Student: The target is an ESAT-6-like protein from Nocardia: MLYNSNTISGLISELEGYHRTITTERENAQTAATQLINQAWQSGDDGGASAAFHQKHNKLIEDLDGLLLTLSKGITHVNDAVTKAKSTDTKVAGDFTW

The starting minibinder is: QNEKERARELARKVAESYENLWKPVEKARPTIKRMIKDMLSSKPEDEEREKAYKIAKEFVKKFDPMDFPEPSIKSVMAEIRDALKEEKKEQ

This is the structural model for those sequences.
């Protein structure tokens, strides 16, 4: 069952699609948020509302980038491990890092 | 006035982008778990299968407890909505 490569390959492709979509929408969110901050900023004191949004948005982007890295590494490691399991005589476990 | 309408438009784009990126994040979790279940459907017949399973399990352990910032997204959207309130005060 581990060698049902169509099933596992399909799930890896699903994860790769999610990673691509998240990356694209993260870029869209960053672009829109930057424009909103620039247009919502008034001359003088705006009471800190723009700074609060900016800080929360930046923290969200940082968390998404960490999630994207974890997803990318996981996809790569699983794909490599499954590929090696189909081959004879491979060095797998000692070479992976997180 | 036109600036308020532009700001509302940008706020909708931000909210839409947050929503669109959040959905695949939520779907990734069960997809990863499904992959592990498929790998576990038979007992590992050799060391390579056992190693592949261990790697996939570690992937879930790292991914599953990651905070999804849904509450933070809702908080940010609430602040945008408050900042864009239509009622204008002439003072």
């Amino acid at each position: 069952m581990l060698y049902n490569s169509n099933t596992i390959s399909g799930l890896i492709s699903e994860l790769e699609g999610y990673h691509r979509t998240i990356t694209t929408e993260r870029e869209n969110a960053q672009t829109a948020a930057t424009q909103l901050i620039n247009q919502a900023w008034q001359s003088g004191d705006d009471g800190g509302a723009s700074a609060a949004f900016h800080q929360k948005h930046n923290k969200l982007i940082e968390d998404l980038d960490g999630l994207l890295l974890t997803l990318s590494k996981g996809i790569t490691h699983v794909n490599d491990a499954v590929t090696k399991a189909k081959s004879t005589d491979t060095k797998v476990a000692g070479d992976f890092t997180w | 006035q036109n600036e308020k309408e532009r700001a509302r438009e940008l706020a909708r784009k931000v909210a839409e982008s947050y929503e669109n990126l959040w959905k695949p994040v939520e779907k990734a979790r069960p997809t990863i778990k499904r992959m592990i279940k498929d790998m576990l459907s038979s007992k590992p017949e050799d060391e390579e299968r056992e190693k592949a399973y261990k790697i996939a399990k570690e992937f879930v352990k790292k991914f599953d407890p990651m905070d999804f910032p849904e509450p933070s997204i809702k908080s940010v959207m609430a602040e945008i909505r408050d900042a864009l309130k239509e009622e204008k005060k002439e003072q």

Tutor: Every structure and binding outcome here is predicted rather than measured.

Student: What happens with Val25→Asp and Phe59→Ser in the binder?

Tutor: Predicted affinity falls sharply, so the starting sequence remains the working design. Val25, in helix 1, lies against the target's Ile22 and Leu67, while Phe59, in helix 2, covers its Thr70, Leu71 and Gly74. The variant has no reliable bound structure. Polar replacements probably suit these largely nonpolar patches poorly, though either mutation could be responsible.

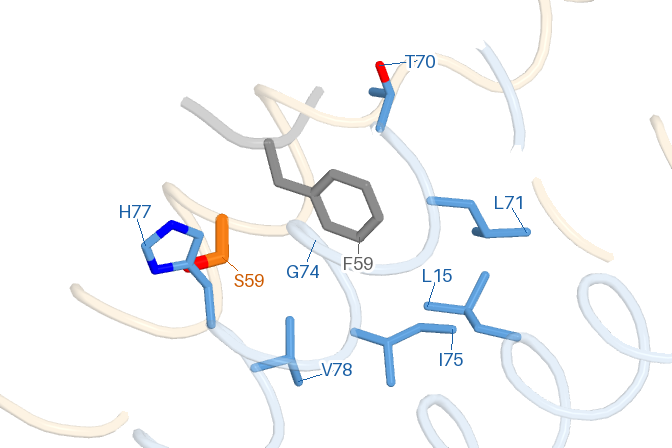
Phe59→Ser, with the old side chain gray, the new one orange, and target residues including Thr70, Leu71 and Gly74 blue. Dashes in these pictures mark polar contacts in a single prediction; only those that persist from model to model count as bonds in the text.

Student: What about Asp38→Glu with Ser72→Asp?

Tutor: This variant ranks higher and becomes the working design. In helix 1, Asp38 only grazes the target's Thr7 and Leu11, whereas the longer glutamate rests on Thr7. Loop residue 72 goes from no lasting contact to brushing target Leu60 and Asp63. Elsewhere, binder Arg49 gains a salt bridge to target Asp89. The extra reach may help, but neither mutation can take sole credit.

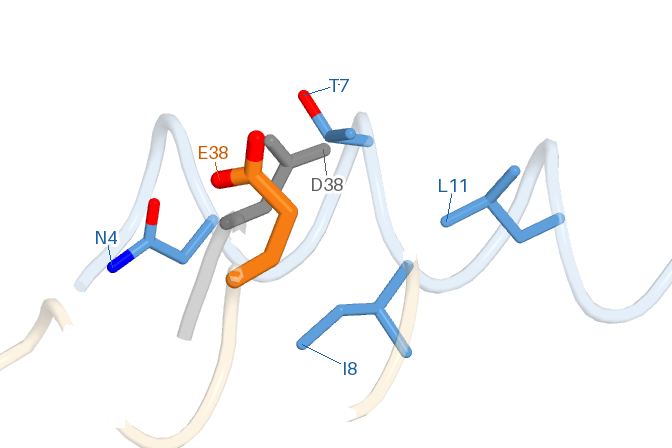
Asp38→Glu beside target Asn4, Thr7, Ile8 and Leu11.

Student: And Asp72→Ile at that same loop position?

Tutor: Computed binding is essentially unchanged, so Asp72 stays. Isoleucine settles against target Leu60, which aspartate only brushes, but the binder shifts and loses its Arg49 salt bridge. The gains and losses may cancel.

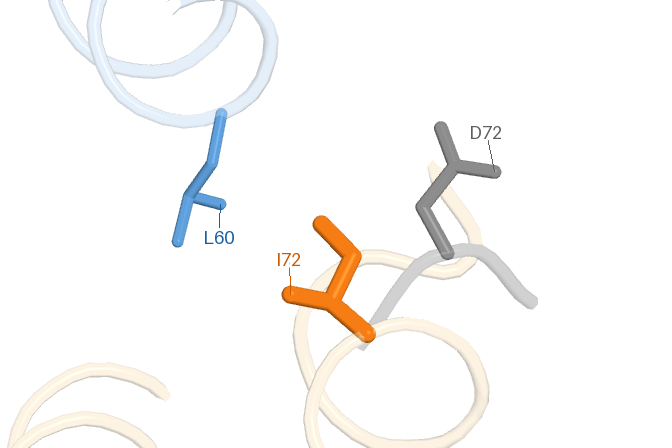
Asp72→Ile near target Leu60, with the old binder laid onto the new pose.

Student: What does the binder's Tyr18→Glu do?

Tutor: It brings a large predicted loss and is dropped. This helix 1 tyrosine fits against the target's Ala29, His57 and Leu60 and hydrogen-bonds to His57. Glutamate keeps a hydrogen bond to His57 and touches Leu60, but loses the other packing. That suggests the ring's broad surface matters, and a hydrogen bond cannot stand in for it.

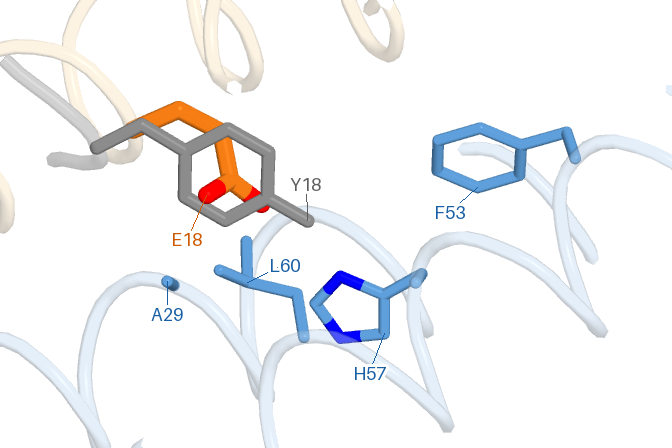
Tyr18→Glu among target Ala29, Phe53, His57 and Leu60.

Student: How do Lys13→Gln and Phe68→Val fare?

Tutor: Predicted affinity rises, and both join the working design. Position 13, in helix 1, skims target Ala32 either way. Loop residue 68 trades target Leu67 for Thr70, while binder Ala28 picks up Leu67. A smaller loop side chain might let helix 1 settle closer, although removing the lysine's charge could also contribute.

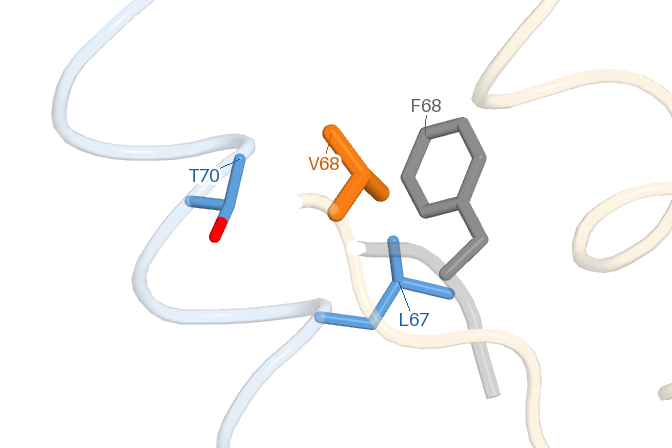
Phe68→Val beside target Leu67 and Thr70.

Student: What comes of Leu21→Gln?

Tutor: Computed binding goes down steeply, so leucine stays. From helix 1, it nestles among the target's Ile22, Glu25 and Leu64. Glutamine hydrogen-bonds to the Glu25 backbone and reaches target Arg26, but loses Ile22, and the pose shifts. The new bond probably fails to repay the cost of burying a polar amide.

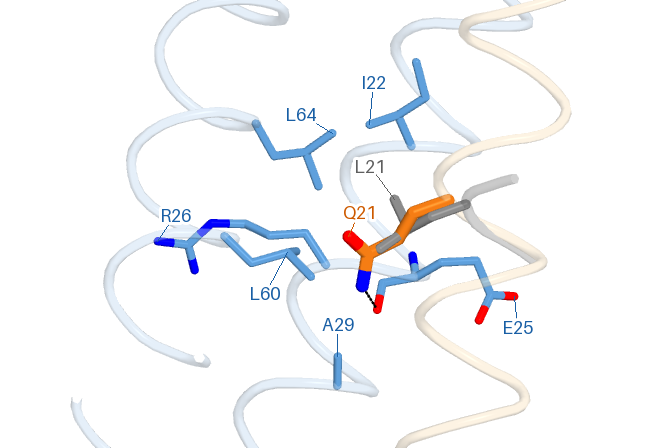
Leu21→Gln with target Ile22, Glu25, Arg26 and Leu64.

Student: Suppose the mutations are Ser17→Ala and Pro24→Ala?

Tutor: The variant ranks far lower, and neither is kept. Both sit in helix 1. Position 17 still touches target Ala29 but loses its hydrogen bond to target Glu25. Pro24 meets the target's Tyr18, Thr21 and Ile22, of which alanine retains only Ile22. The missing hydroxyl, the reduced packing or both could explain it.

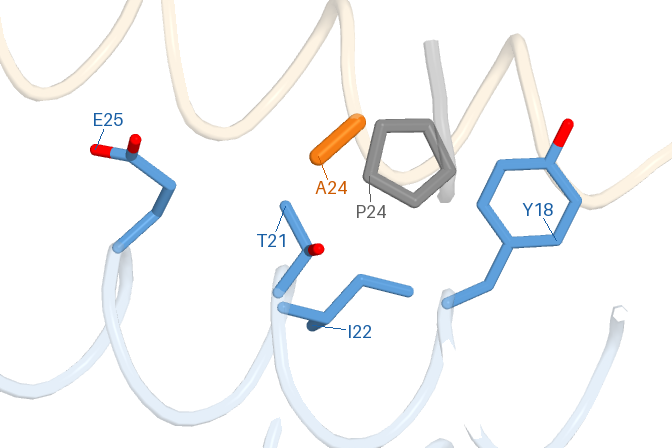
Pro24→Ala facing target Tyr18, Thr21, Ile22 and Glu25.

Student: And the binder's Tyr18→Val with Leu21→Arg?

Tutor: That is a large predicted loss, leaving the working design as it is. Tyr18 normally contacts target Ala29, Phe53, His57 and Leu60, and Leu21 contacts target Ile22, Glu25 and Leu64. The variant cannot be placed with confidence. Valine is plausibly too small to replace the ring, and arginine too long and charged for leucine's site.

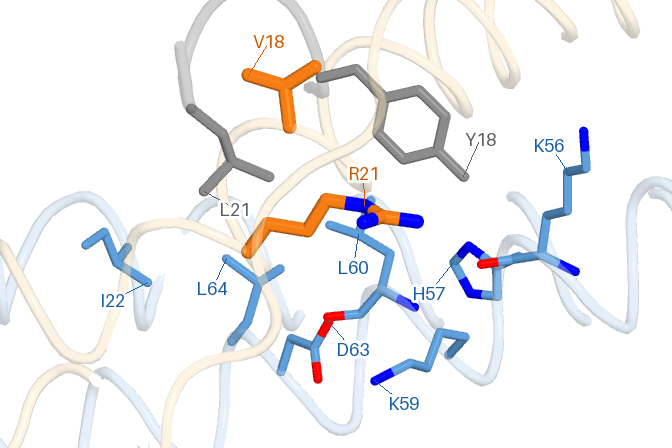
Tyr18→Val and Leu21→Arg laid onto the earlier pose, near target Ile22, His57, Leu60 and Leu64.

Student: What about Leu21→Glu with Val76→Asp?

Tutor: Predicted affinity falls a long way, and both are discarded. Val76, in helix 3, normally leans on the target's Phe53, Lys56 and Leu60. No dependable complex emerges, so the reason is an inference: both mutations put a carboxylate where a hydrocarbon side chain packs, and stripping water from a charge is costly.

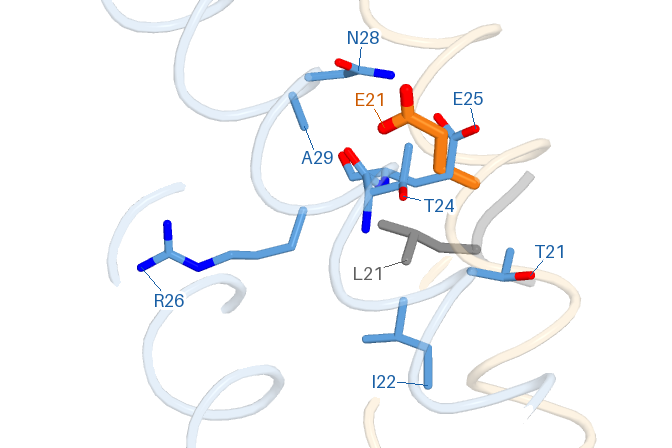
Leu21→Glu laid onto the earlier pose, near target Ile22, Glu25 and Arg26.

Student: How does Leu10→Ala with Pro24→Ala compare?

Tutor: It ranks far below the working design, which stands. Leu10, in helix 1, spans target Gln35 and Leu36, while alanine reaches only Leu36. Ala24 makes just glancing contact where proline sits snugly, and the binder shifts. Trimming both side chains probably leaves the helix with too little grip.

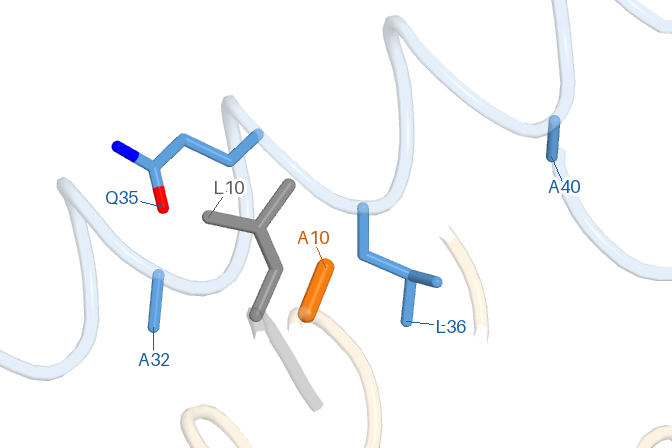
Leu10→Ala beside target Ala32, Gln35, Leu36 and Ala40.

Student: What follows from Tyr18→Asp and Ser75→Gln in the binder?

Tutor: Computed binding goes down sharply, so neither carries forward. Aspartate removes the ring and the hydroxyl that bonds to target His57. Glutamine replaces a helix 3 serine that hydrogen-bonds to target Lys56. The new pose is too uncertain to read. The result echoes Tyr18→Glu, but position 75 may share the blame.

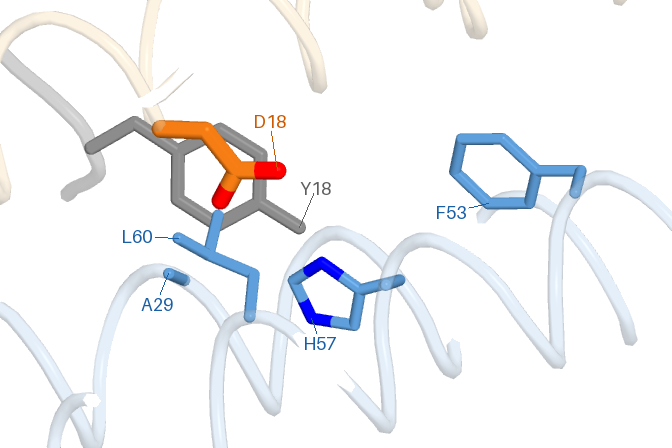
Tyr18→Asp among target Ala29, Phe53, His57 and Leu60.

Student: And Leu21→Arg paired with Arg49→Gln?

Tutor: The predicted loss is large, and the pair is set aside. Arginine brings charge to leucine's site by target Ile22 and Leu64, while glutamine in helix 2 cannot make Arg49's salt bridge to target Asp89. There is no trustworthy pose to inspect, though the result fits a nonpolar preference at position 21.

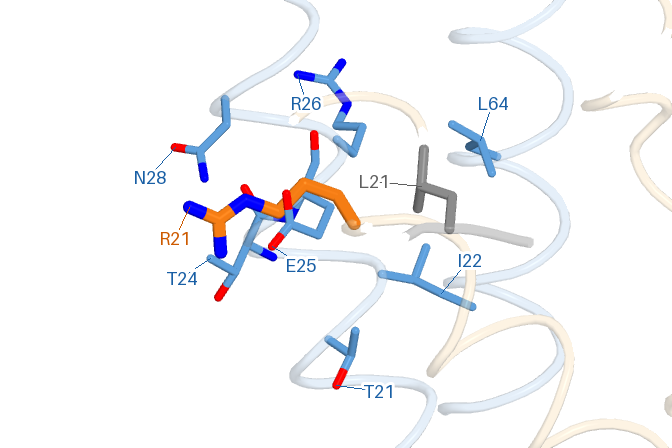
Leu21→Arg laid onto the earlier pose, near target Ile22, Glu25 and Leu64.

Student: What does Met39→Phe do?

Tutor: Computed binding goes up, and Phe39 enters the working design. Methionine at this helix 1 position touches only target Ile8. Phenylalanine keeps that contact and adds the target's Ala81 and Val82, while binder Arg49 gains target Thr88. The rigid ring probably helps by bridging nonpolar surfaces on two helical stretches of the target.

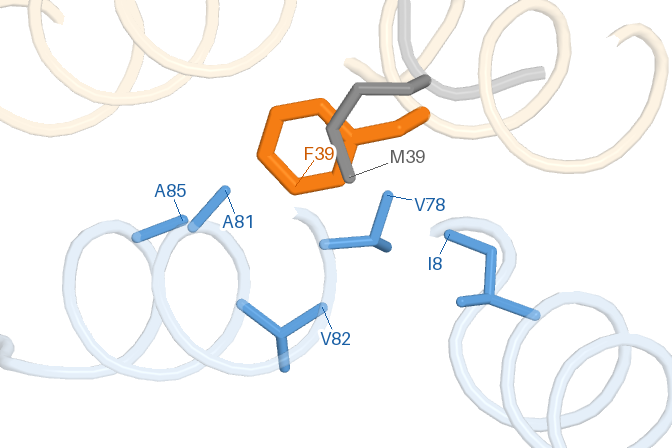
Met39→Phe with target Ile8, Val78, Ala81, Val82 and Ala85.

Student: How about Tyr53→Asp with Val68→Ile?

Tutor: This variant ranks lower and is not adopted. Tyr53, in helix 2, hydrogen-bonds to target Tyr3 and lies against both it and target Ala85. Aspartate holds no consistent contact. Ile68 meets target Thr70 more fully than valine does. Losing the tyrosine seems the likelier cause, but the pairing leaves that open.

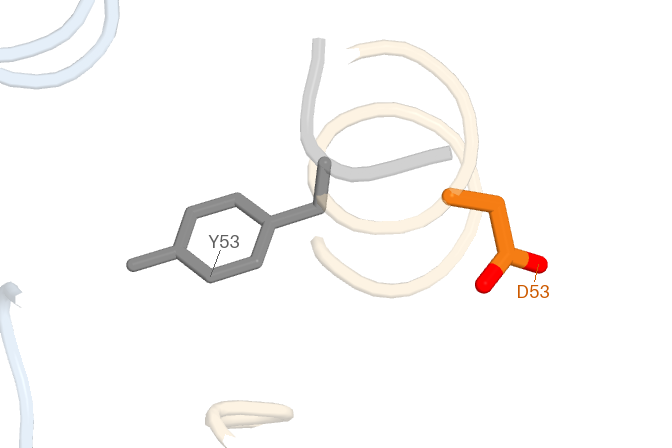
Tyr53→Asp, with the old binder laid onto the new pose and no target residue close enough to draw.

Student: What happens with Ala52→Phe and Ala83→Val?

Tutor: Predicted affinity falls, so both alanines stay. In helix 2, Ala52 skims target Lys84 and Ser87, whereas phenylalanine presses against target Ala85 and Phe96. In helix 3, valine loses Ala83's contact with target Trp41. Binder Glu38 also loses a hydrogen bond to target Asn4. These losses may outweigh the added packing.

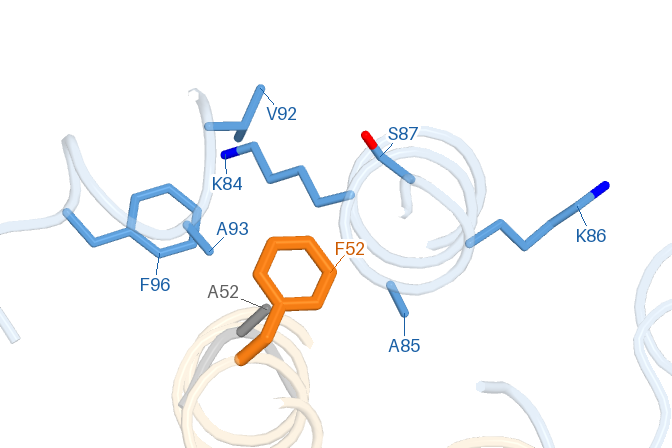
Ala52→Phe near target Lys84, Ala85, Ser87 and Phe96.

Student: And Arg6→Asn?

Tutor: Computed binding holds about level, and the working design keeps Arg6. This arginine, early in helix 1, rests on target Gln39, while the shorter asparagine finds no regular partner. That peripheral contact apparently contributes little.

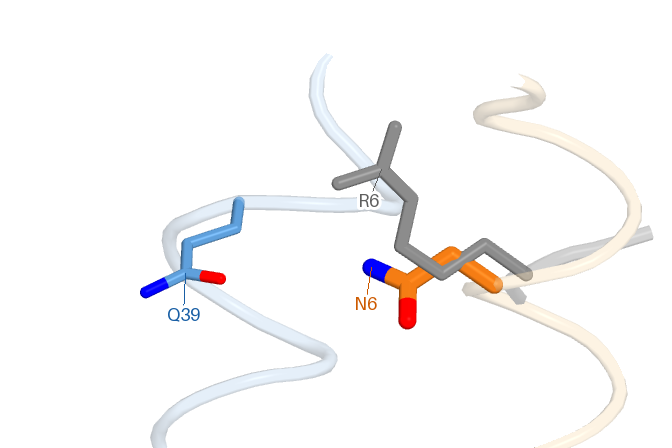
Arg6→Asn beside target Gln39.

Student: Which design ranks highest overall?

Tutor: The one carrying Lys13→Gln, Asp38→Glu, Met39→Phe, Phe68→Val and Ser72→Asp. It ranks far higher than the start, and its interface is predicted with confidence. Its sequence is: QNEKERARELARQVAESYENLWKPVEKARPTIKRMIKEFLSSKPEDEEREKAYKIAKEFVKKFDPMDVPEPDIKSVMAEIRDALKEEKKEQ

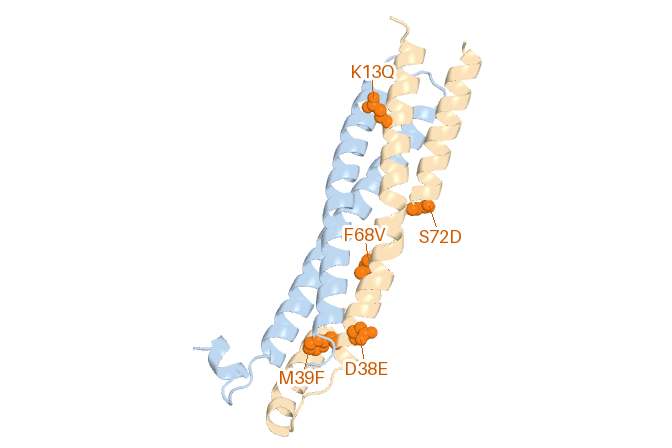
The whole final complex, with the target pale blue, the binder pale orange, and side chains that differ from the start as orange spheres.

Student: So what does this target want from a binder?

Tutor: The predictions favor close, largely nonpolar packing along binder helix 1. Single mutations give the clearest evidence: an aromatic tyrosine at 18 by target His57 and Leu60, a nonpolar leucine at 21 between target Ile22 and Leu64, and phenylalanine at 39 spanning target Ile8, Ala81 and Val82.

Paired mutations suggest, less firmly, keeping the binder's packing residues Leu10, Pro24, Val25, Phe59 and Val76, along with the hydrogen-bonding Ser17 and Tyr53. Glu38 and Val68 each belong to a favorable pair, while positions 6 and 72 appear more tolerant. The predictions disfavor polar or charged replacements at the hydrophobic contacts and trimming well-seated side chains, and extra bulk or a new hydrogen bond is no guarantee of a gain.